Antibody recognition of a Coxiella DUF2007 domain-containing protein

The target is a DUF2007 domain-containing protein from Coxiella: MIIIETYTDAVDAYNAKALLESNGIHCELKNHLLSGEPLEKIELSVGEKDVKLARDVLANAMGENNH

The starting antibody Fv, numbered sequentially along each chain, is: VH: QVQLVQSGAEVKKPGSSVKVSCKASGYTLTIGLLSWVRQAPGQGLEYLGYIFLAADLINYNDKFKGRVTITADKSTSTAYMELSSLRSEDTAVYYCAREGSSYFRGPGFVWGQGTMVTVSS VL: DVVMTQSPLSLPVTLGQPASISCRSSQSLLYGGGYGYLYWFQQRPGQSPRRLIYKVSNRDSGVPDRFSGSGSGTDFTLKISRVEAEDVGVYYCMQRSLESHTFGQGTKLEIK

In silico complex, binder last:
């Protein structure tokens, strides 16, 4: 499993996971407490075979949705 | 485009229930956190609850515990909020609102047009 | 339960002058796991609200740069550097977490 993105907001993390799963990509979320920080760090990971596709799906979602 | 279209205005008697629908278009219901918020005439915004299908979470404001039920139907892209045991204080405009991801571009927060619910004694 | 307290509740302002709205939370929004974030909404007369600021200081798309948010912990501020006629309305802060959402009481901004 390769980490492809990190989040500090659980809403963003779960939305990203749902987007990847809707495109047939298996992914996992892991929470880590940052040392000395009050915020959680949430890591999104995929299998090595899916890294390219997962990054493309996330990058396409970063385009405008409000045309 | 992301749009939220709510069901029409309702007039209800005290003690009855109301169910407001919120139909989403321009995105899947499984992406985004969908909240219900009300506003009594001349008053502020008040949170009722949310449904976040991506996380399998439903949350309710404790003030309304036991009276509010939030559901969703993915096949019709429609969320519902039901408020039971209505009283005159429940007279308000009821909004659905959807938060997108701050990570993804597009509308970050979209509100429905509101549904006026009048509870007359 | 997180309580959000706004001040002032009524804010008459002269066109072109700055405006500042305060929001205070009963609990820190940036400490512990699963934090709440601070949002600002604008509601113009007769309209649904719209979000201006997310996560304390980030403007939503299409929000003029005369709007800015700042703060941390329990104390947060929305500033309008030069008030325009279209800025009339009610402004709400909101705490957002997976455990609750809480609005402030609202601040009604009016032009003198």
């Amino acid at each position: 499993m390769i980490i492809i993105e990190t989040y500090t907001d659980a809403v963003d993390a779960y939305n990203a996971k749902a987007l990847l799963e809707s495109n047939g990509i298996h992914c996992e979320l892991k929470n880590h407490l940052l040392s000395g920080e009050p915020l959680e760090k949430i890591e999104l990971s995929v299998g090595e075979k899916d890294v390219k596709l997962a990054r493309d799906v996330l990058a396409n979602a970063m385009g405008e949705n409000n045309h | 485009q992301v749009q939220l279209v709510q069901s029409g205005a309702e007039v209800k008697k005290p003690g009855s229930s109301v169910k407001v629908s919120c139909k989403a278009s321009g995105y899947t219901l499984t992406i985004g956190l969908l909240s219900w918020v009300r506003q009594a005439p001349g008053q502020g915004l008040e949170y009722l609850g949310y449904i976040f299908l991506a996380a399998d979470l439903i949350n309710y404001n404790d003030k309304f515990k036991g009276r509010v039920t939030i559901t969703a139907d993915k096949s019709t892209s429609t969320a519902y909020m039901e408020l039971s045991s209505l009283r005159s204080e429940d007279t308000a405009v009821y909004y659905c609102a959807r938060e997108g991801s701050s990570y993804f571009r597009g509308p970050g927060f979209v509100w429905g047009q509101g549904t006026m619910v009048t509870v007359s004694s | 339960d997180v309580v959000m307290t706004q001040s002032p509740l009524s804010l008459p302002v002269t066109l072109g002058q700055p405006a500042s709205i305060s929001c205070r939370s009963s609990q820190s929004l940036l400490y512990g796991g699963g934090y709440g974030y601070l949002y600002w909404f604008q509601q113009r007369p007769g309209q649904s609200p719209r979000r201006l600021i997310y996560k304390v200081s980030n403007r939503d798309s299409g929000v003029p740069d005369r709007f800015s948010g700042s703060g941390s912990g329990t104390d947060f501020t929305l500033k309008i550097s030069r008030v325009e006629a279209e800025d009339v309305g009610v402004y709400y802060c909101m705490q957002r977490s997976l455990e609750s959402h809480t609005f402030g009481q609202g601040t009604k901004l009016e032009i003198k």

All structures and binding outcomes described here are predicted, not measured.

Following heavy-chain S101G + S102D, the target is predicted to be bound about as well as by the starting design, which remains the running best. Both serine side-chain hydrogen bonds to target D12 disappear. The new aspartate sits near the like charges of target D9 and D12, but its backbone bonds to D12 and N66, which may compensate.

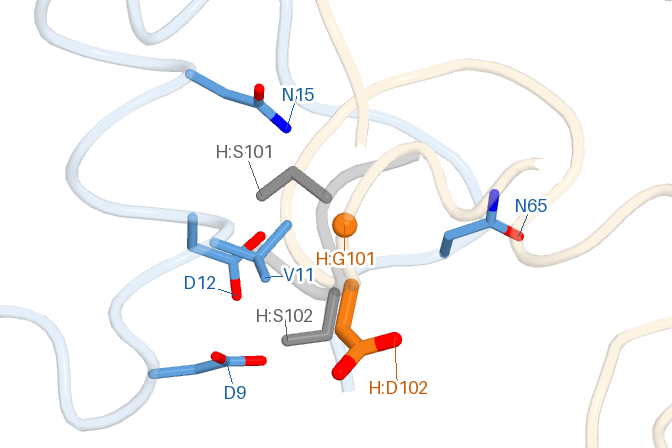
Heavy-chain S101G + S102D beside target D9, V11, D12 and N15, with old side chains gray, new ones orange and target residues blue. Only one of the repeated predictions is pictured each time, with dashes for its possible hydrogen bonds; a bond that most other predictions lack is treated as absent in the text.

Against the target, heavy-chain R105M + light-chain G33A makes for an essentially unchanged binder in the prediction. Methionine trades arginine's contacts with target M62 and G63 for a backbone hydrogen bond to A61. The alanine touches target I42 and bonds through its backbone to E40.

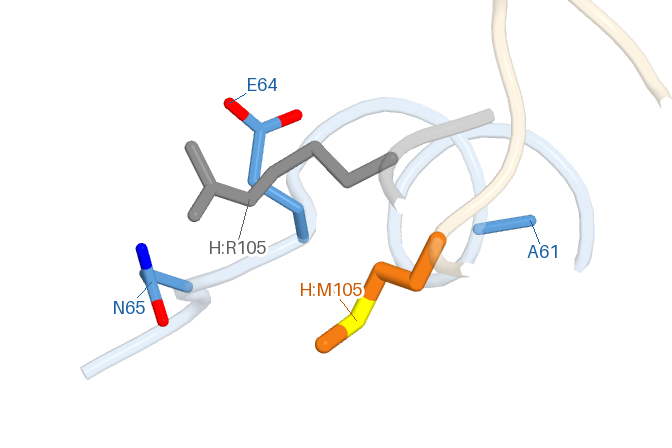
Heavy-chain R105M near target A61, E64 and N65, with the old binder overlaid on the new pose.

The predicted effect of light-chain G32Y + Y39L is that binding gets neither stronger nor weaker. Glycine's backbone hydrogen bond with target P38 is lost, and neither new residue holds a steady contact, so that bond appears dispensable.

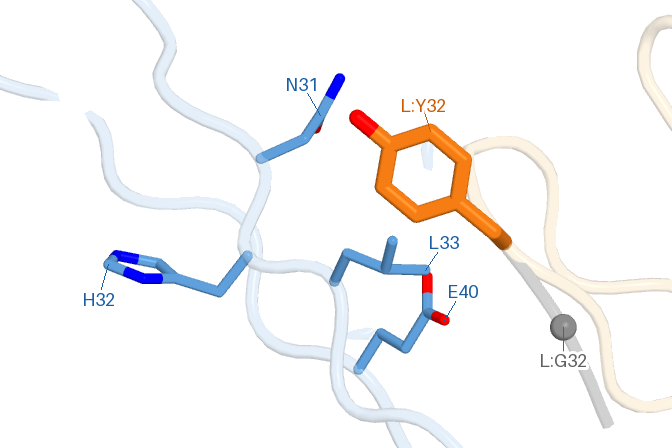
Light-chain G32Y near target N31, H32, L33 and E40, with the old binder overlaid on the new pose.

The heavy-chain I31S + A55Y + Y103Q + light-chain Y37R variant roughly keeps its computed affinity, in a shifted pose. Serine replaces packing against target N15 and L19 with a backbone bond to N15, while tyrosine reaches target A10 as well as Y14. Glutamine keeps target Y7 and exchanges E5 for M62 and G63, and arginine adds a salt bridge to target D9. Gains and losses may cancel.

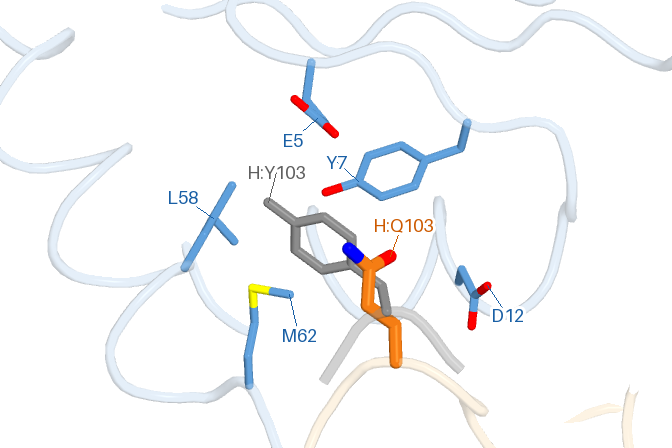
Heavy-chain Y103Q among target E5, Y7, D12 and M62.

Heavy-chain S102Y + light-chain G34Y: no appreciable change in predicted binding. The heavy-chain tyrosine gives up serine's hydrogen bonds to target D12, while the light-chain tyrosine bonds to target N31 and rests against E40.

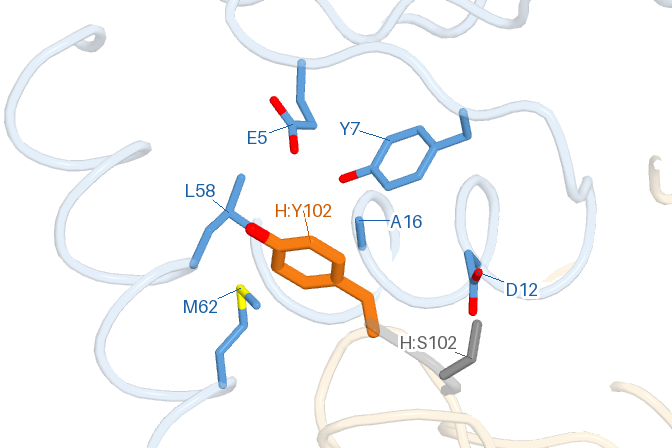
Heavy-chain S102Y near target Y7, D12 and A16, with the old binder overlaid on the new pose.

Following heavy-chain G32Y + L33F + A54L + Y103E, the target is expected to be bound far worse than by the running best. The original residues lie by target N15, V11, Y14 and the E5 and Y7 pair, respectively. No reliable pose emerges, so crowding of the target helix and repulsion of glutamate by nearby acids are only possible causes.

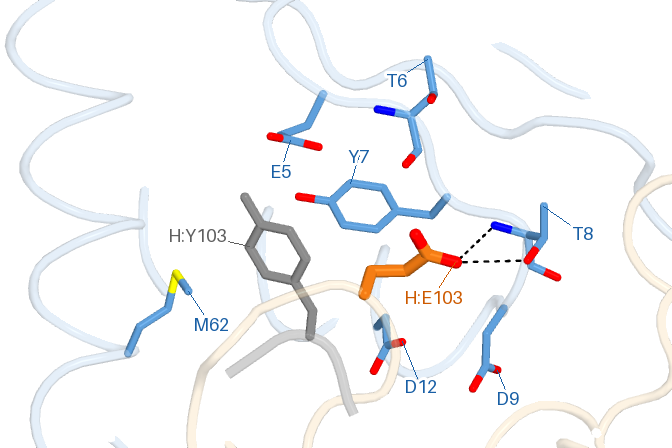
Heavy-chain Y103E near target E5, Y7, D9 and D12.

Against the target, heavy-chain F52Y + R105M + light-chain Y35T + Y37I makes for a binder of similar modelled strength. The new tyrosine keeps a ring against target V11 and Y14 and adds hydrogen bonds to V11 and N15, while methionine meets target L19. The light-chain swaps lose contact with target L39 and a bond to the T8 backbone.

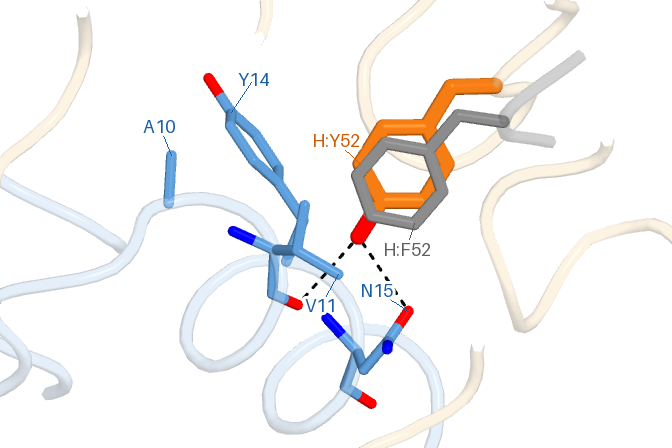
Heavy-chain F52Y beside target A10, V11, Y14 and N15.

The predicted effect of heavy-chain A55G + light-chain G33L + Y35H + R96W is that binding gets much weaker. The swaps remove side chains that touch target Y14, L39 and V11, along with the salt bridge from light-chain R96 to target D9. Losing that charge pair is a plausible cause, but the new pose is uncertain and no swap is tested alone.

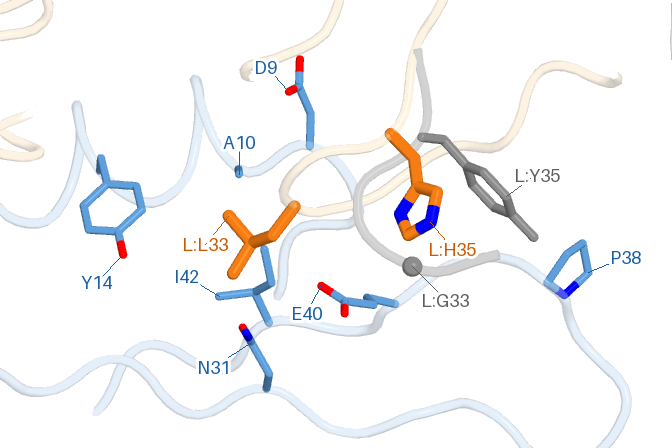
Light-chain G33L + Y35H near target P38, E40 and I42, with the variant overlaid on the earlier pose.

The heavy-chain S102T + Y103N + F104Y + light-chain Y37M variant approximately keeps its predicted affinity. Threonine still bonds to target D12 and methionine still touches target D9, but the pose shifts and asparagine only grazes the surface. Heavy-chain position 104 leaves a broad, mostly nonpolar target patch around A16, L19 and L58 for M62. The contacts do not explain why this costs so little.

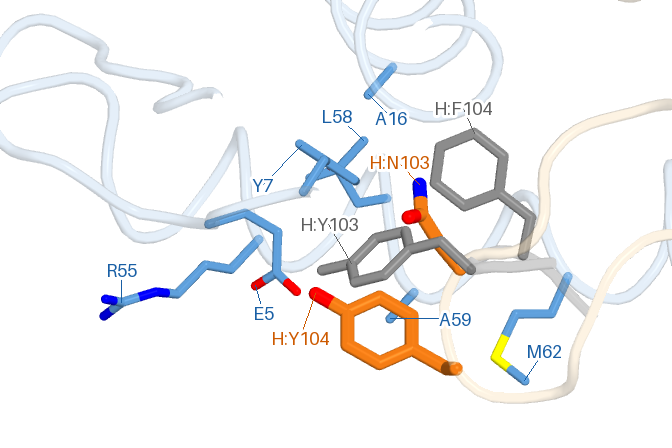
Heavy-chain Y103N + F104Y near target Y7, A16, L58 and M62, with the old binder overlaid on the new pose.

Heavy-chain S102T + P107M: no real change in computed binding. Neither new residue engages the target steadily, again suggesting that the serine's hydrogen bonds to target D12 are expendable.

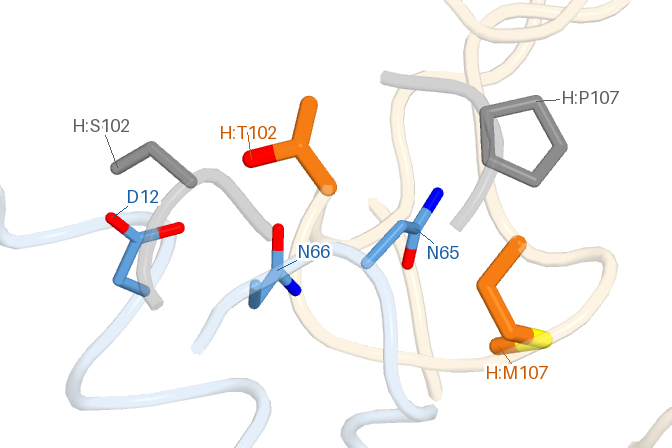
Heavy-chain S102T + P107M with target D12, N65 and N66.

Following heavy-chain A55W + light-chain Y35L, the target is predicted to be bound far worse than by the running best. The alanine lies against target Y14 and the tyrosine against target L39, but their replacements cannot be placed reliably. Tryptophan may fit poorly, although the earlier tolerance of tyrosine there argues against a simple ban on large rings.

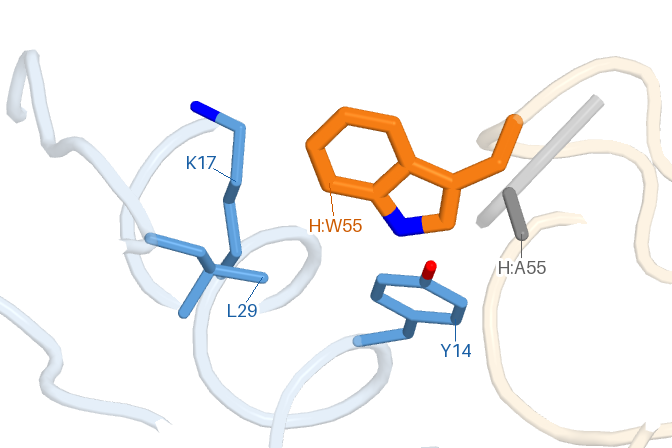
Heavy-chain A55W near target Y14, K17 and L29.

Against the target, light-chain Y31V + R96K makes for a worse predicted binder, with no dependable pose. Valine removes the ring that meets target P38. Lysine keeps the positive charge but may not reproduce the way arginine's flat guanidinium group pairs with target D9.

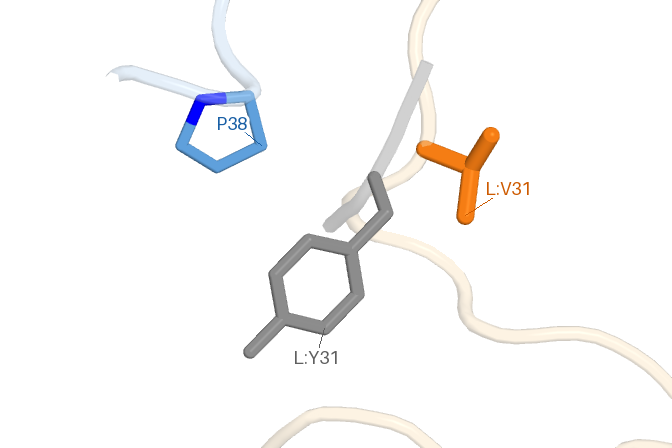
Light-chain Y31V beside target P38.

The expected effect of heavy-chain F52W + light-chain Y37L is that binding gets weaker. Phenylalanine sits against target V11, Y14 and N15, where a larger indole may not fit. Leucine cannot make tyrosine's bond to the target T8 backbone, though earlier variants tolerate that loss. The pose is too uncertain to settle the cause.

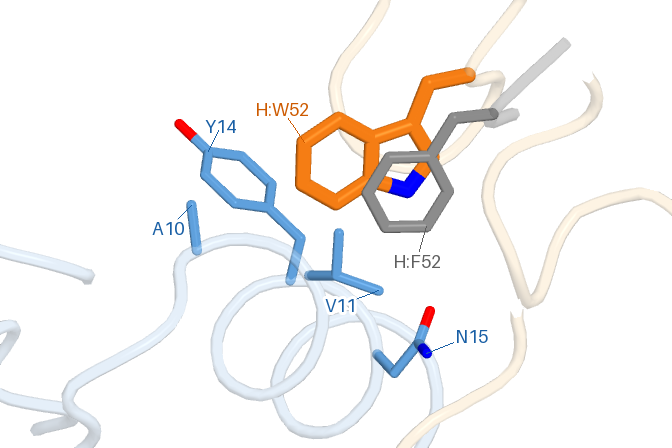
Heavy-chain F52W beside target A10, V11, Y14 and N15.

The heavy-chain S101A + Y103F variant gains predicted affinity and becomes the running best. Alanine rests against target D12 where serine forms a hydrogen bond. Phenylalanine keeps target Y7, leaves E5 and reaches D12, A16 and M62, while heavy-chain F104 loses target A16 and L58. A ring without a hydroxyl may suit this partly nonpolar surface, but either swap could be responsible.

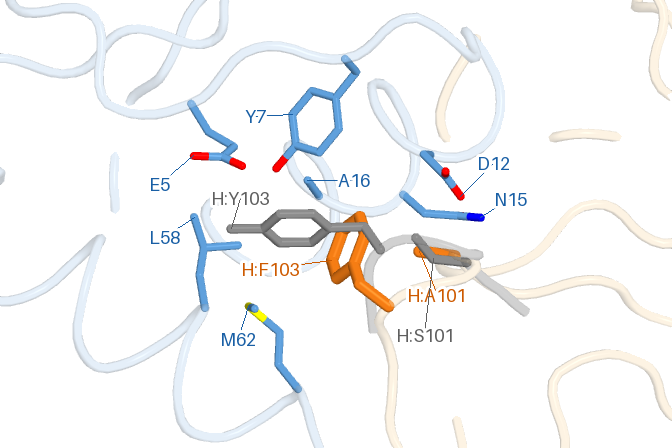
Heavy-chain S101A + Y103F among target Y7, D12, A16 and M62.

Heavy-chain G26S + A54P + G108S + light-chain Y37A: a better binder by prediction, carried forward as the running best. Proline extends alanine's contact with target Y14 to A18, and heavy-chain F103 moves from target Y7 toward N15, L19 and A61. Neither serine makes a steady contact, and the light-chain alanine lets go of target T8 and D9. Improved packing along the target helix may outweigh those losses and reduced contact with D12.

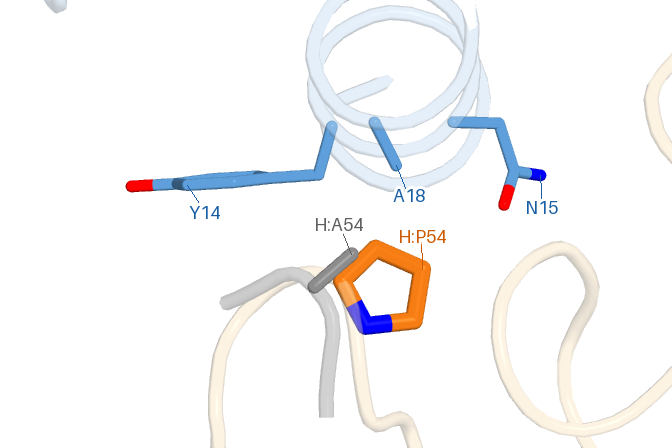
Heavy-chain A54P beside target Y14, N15 and A18.

Following heavy-chain R105I + light-chain R96W, the target is predicted to be bound far worse than by the running best. The heavy-chain arginine touches target M62, while the light-chain arginine pairs with target D9 and touches V11. The variant has no trustworthy pose. Since heavy-chain R105M is tolerated in earlier trials, suspicion falls mainly on the light-chain swap.

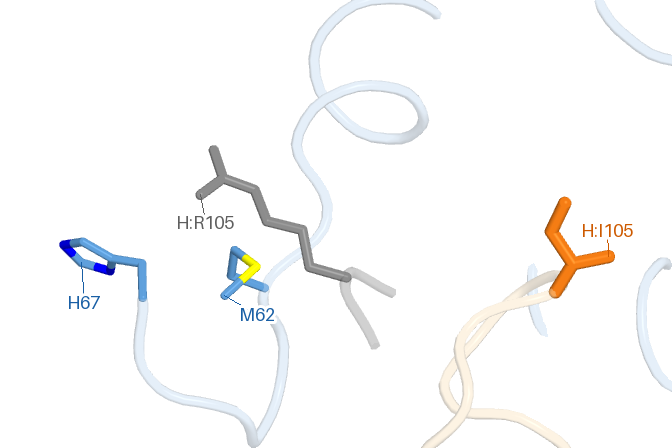
Heavy-chain R105I near target M62 and H67, with the variant overlaid on the earlier pose.

Against the target, heavy-chain F103S + F109Y makes for a better modelled binder, which becomes the running best. Serine abandons the ring's contacts with target N15, A16, L19 and A61 for N60, and tyrosine makes no lasting contact. The pose shifts, and the backbones of heavy-chain S26 and Y27 now bond to target N66. This hold on the target's tail may explain the gain, even though heavy-chain E99 approaches the like charge of target D12.

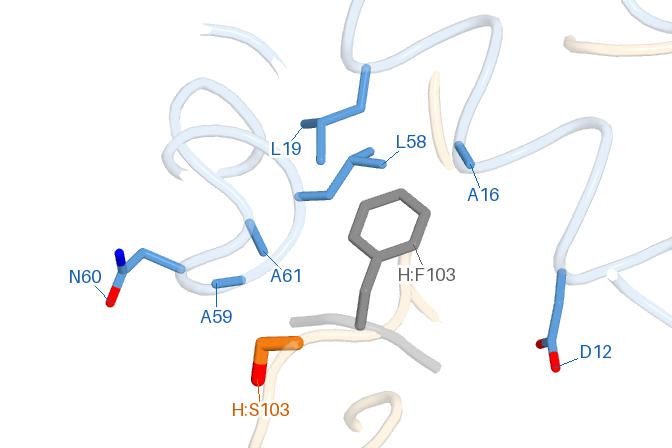
Heavy-chain F103S among target A16, L19, N60 and A61.

The predicted effect of heavy-chain Y27K + S103L is that binding gets much weaker. Lysine loses tyrosine's contacts with target E64 and N66, and leucine leaves target N60 to brush A61 and M62. In the shifted pose, heavy-chain S26, R98 and F104 also lose contacts with target N66, E64 and A59, respectively, suggesting that the hold on the tail matters.

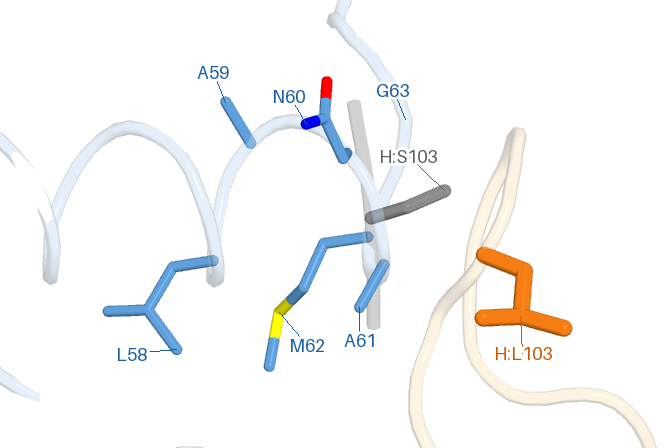
Heavy-chain S103L near target A59, N60, A61 and M62.

The overall best design carries heavy-chain G26S + A54P + S101A + Y103S + G108S + F109Y + light-chain Y37A. It has a confidently modelled interface and is predicted to bind far better than the start: VH: QVQLVQSGAEVKKPGSSVKVSCKASSYTLTIGLLSWVRQAPGQGLEYLGYIFLPADLINYNDKFKGRVTITADKSTSTAYMELSSLRSEDTAVYYCAREGASSFRGPSYVWGQGTMVTVSS VL: DVVMTQSPLSLPVTLGQPASISCRSSQSLLYGGGYGALYWFQQRPGQSPRRLIYKVSNRDSGVPDRFSGSGSGTDFTLKISRVEAEDVGVYYCMQRSLESHTFGQGTKLEIK

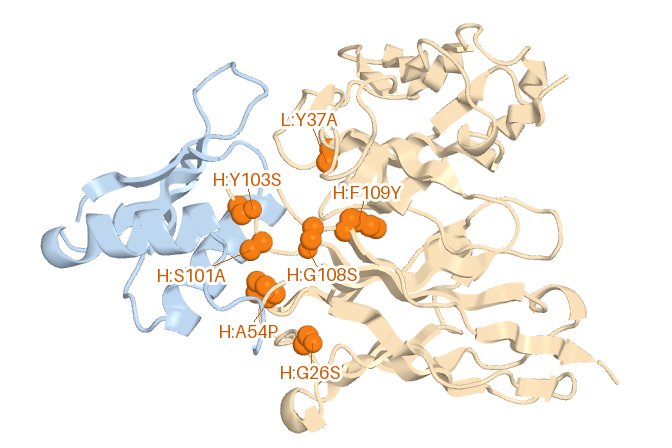
The final complex, with the target pale blue, the binder pale orange and side chains that differ from the start as orange spheres.

The predictions favor positive charge opposite target D9 and D12, supplied by light-chain K55 and R96. Arginine is the safest choice at light-chain position 96: every variant replacing it fares worse, even with lysine, although none changes it alone. Along target A10 to L19, they favor fitted nonpolar side chains at heavy-chain I31, L33, F52, P54 and A55 and light-chain L98, with the heavy-chain G32 backbone bonding to target N15. Tyrosine is tolerated at heavy-chain positions 52 and 55, whereas combinations placing tryptophan at either are best avoided.

Near the target's C-terminus, the favored pose uses backbone hydrogen bonds from heavy-chain S26, Y27, A101 and F104, with the heavy-chain Y27 ring and R98 charge against target E64. Heavy-chain position 103 follows no simple size rule, since phenylalanine and serine each feature in a predicted gain. Once the tail is engaged, the predictions favor keeping that serine and heavy-chain Y27 over exchanging them together for leucine and lysine.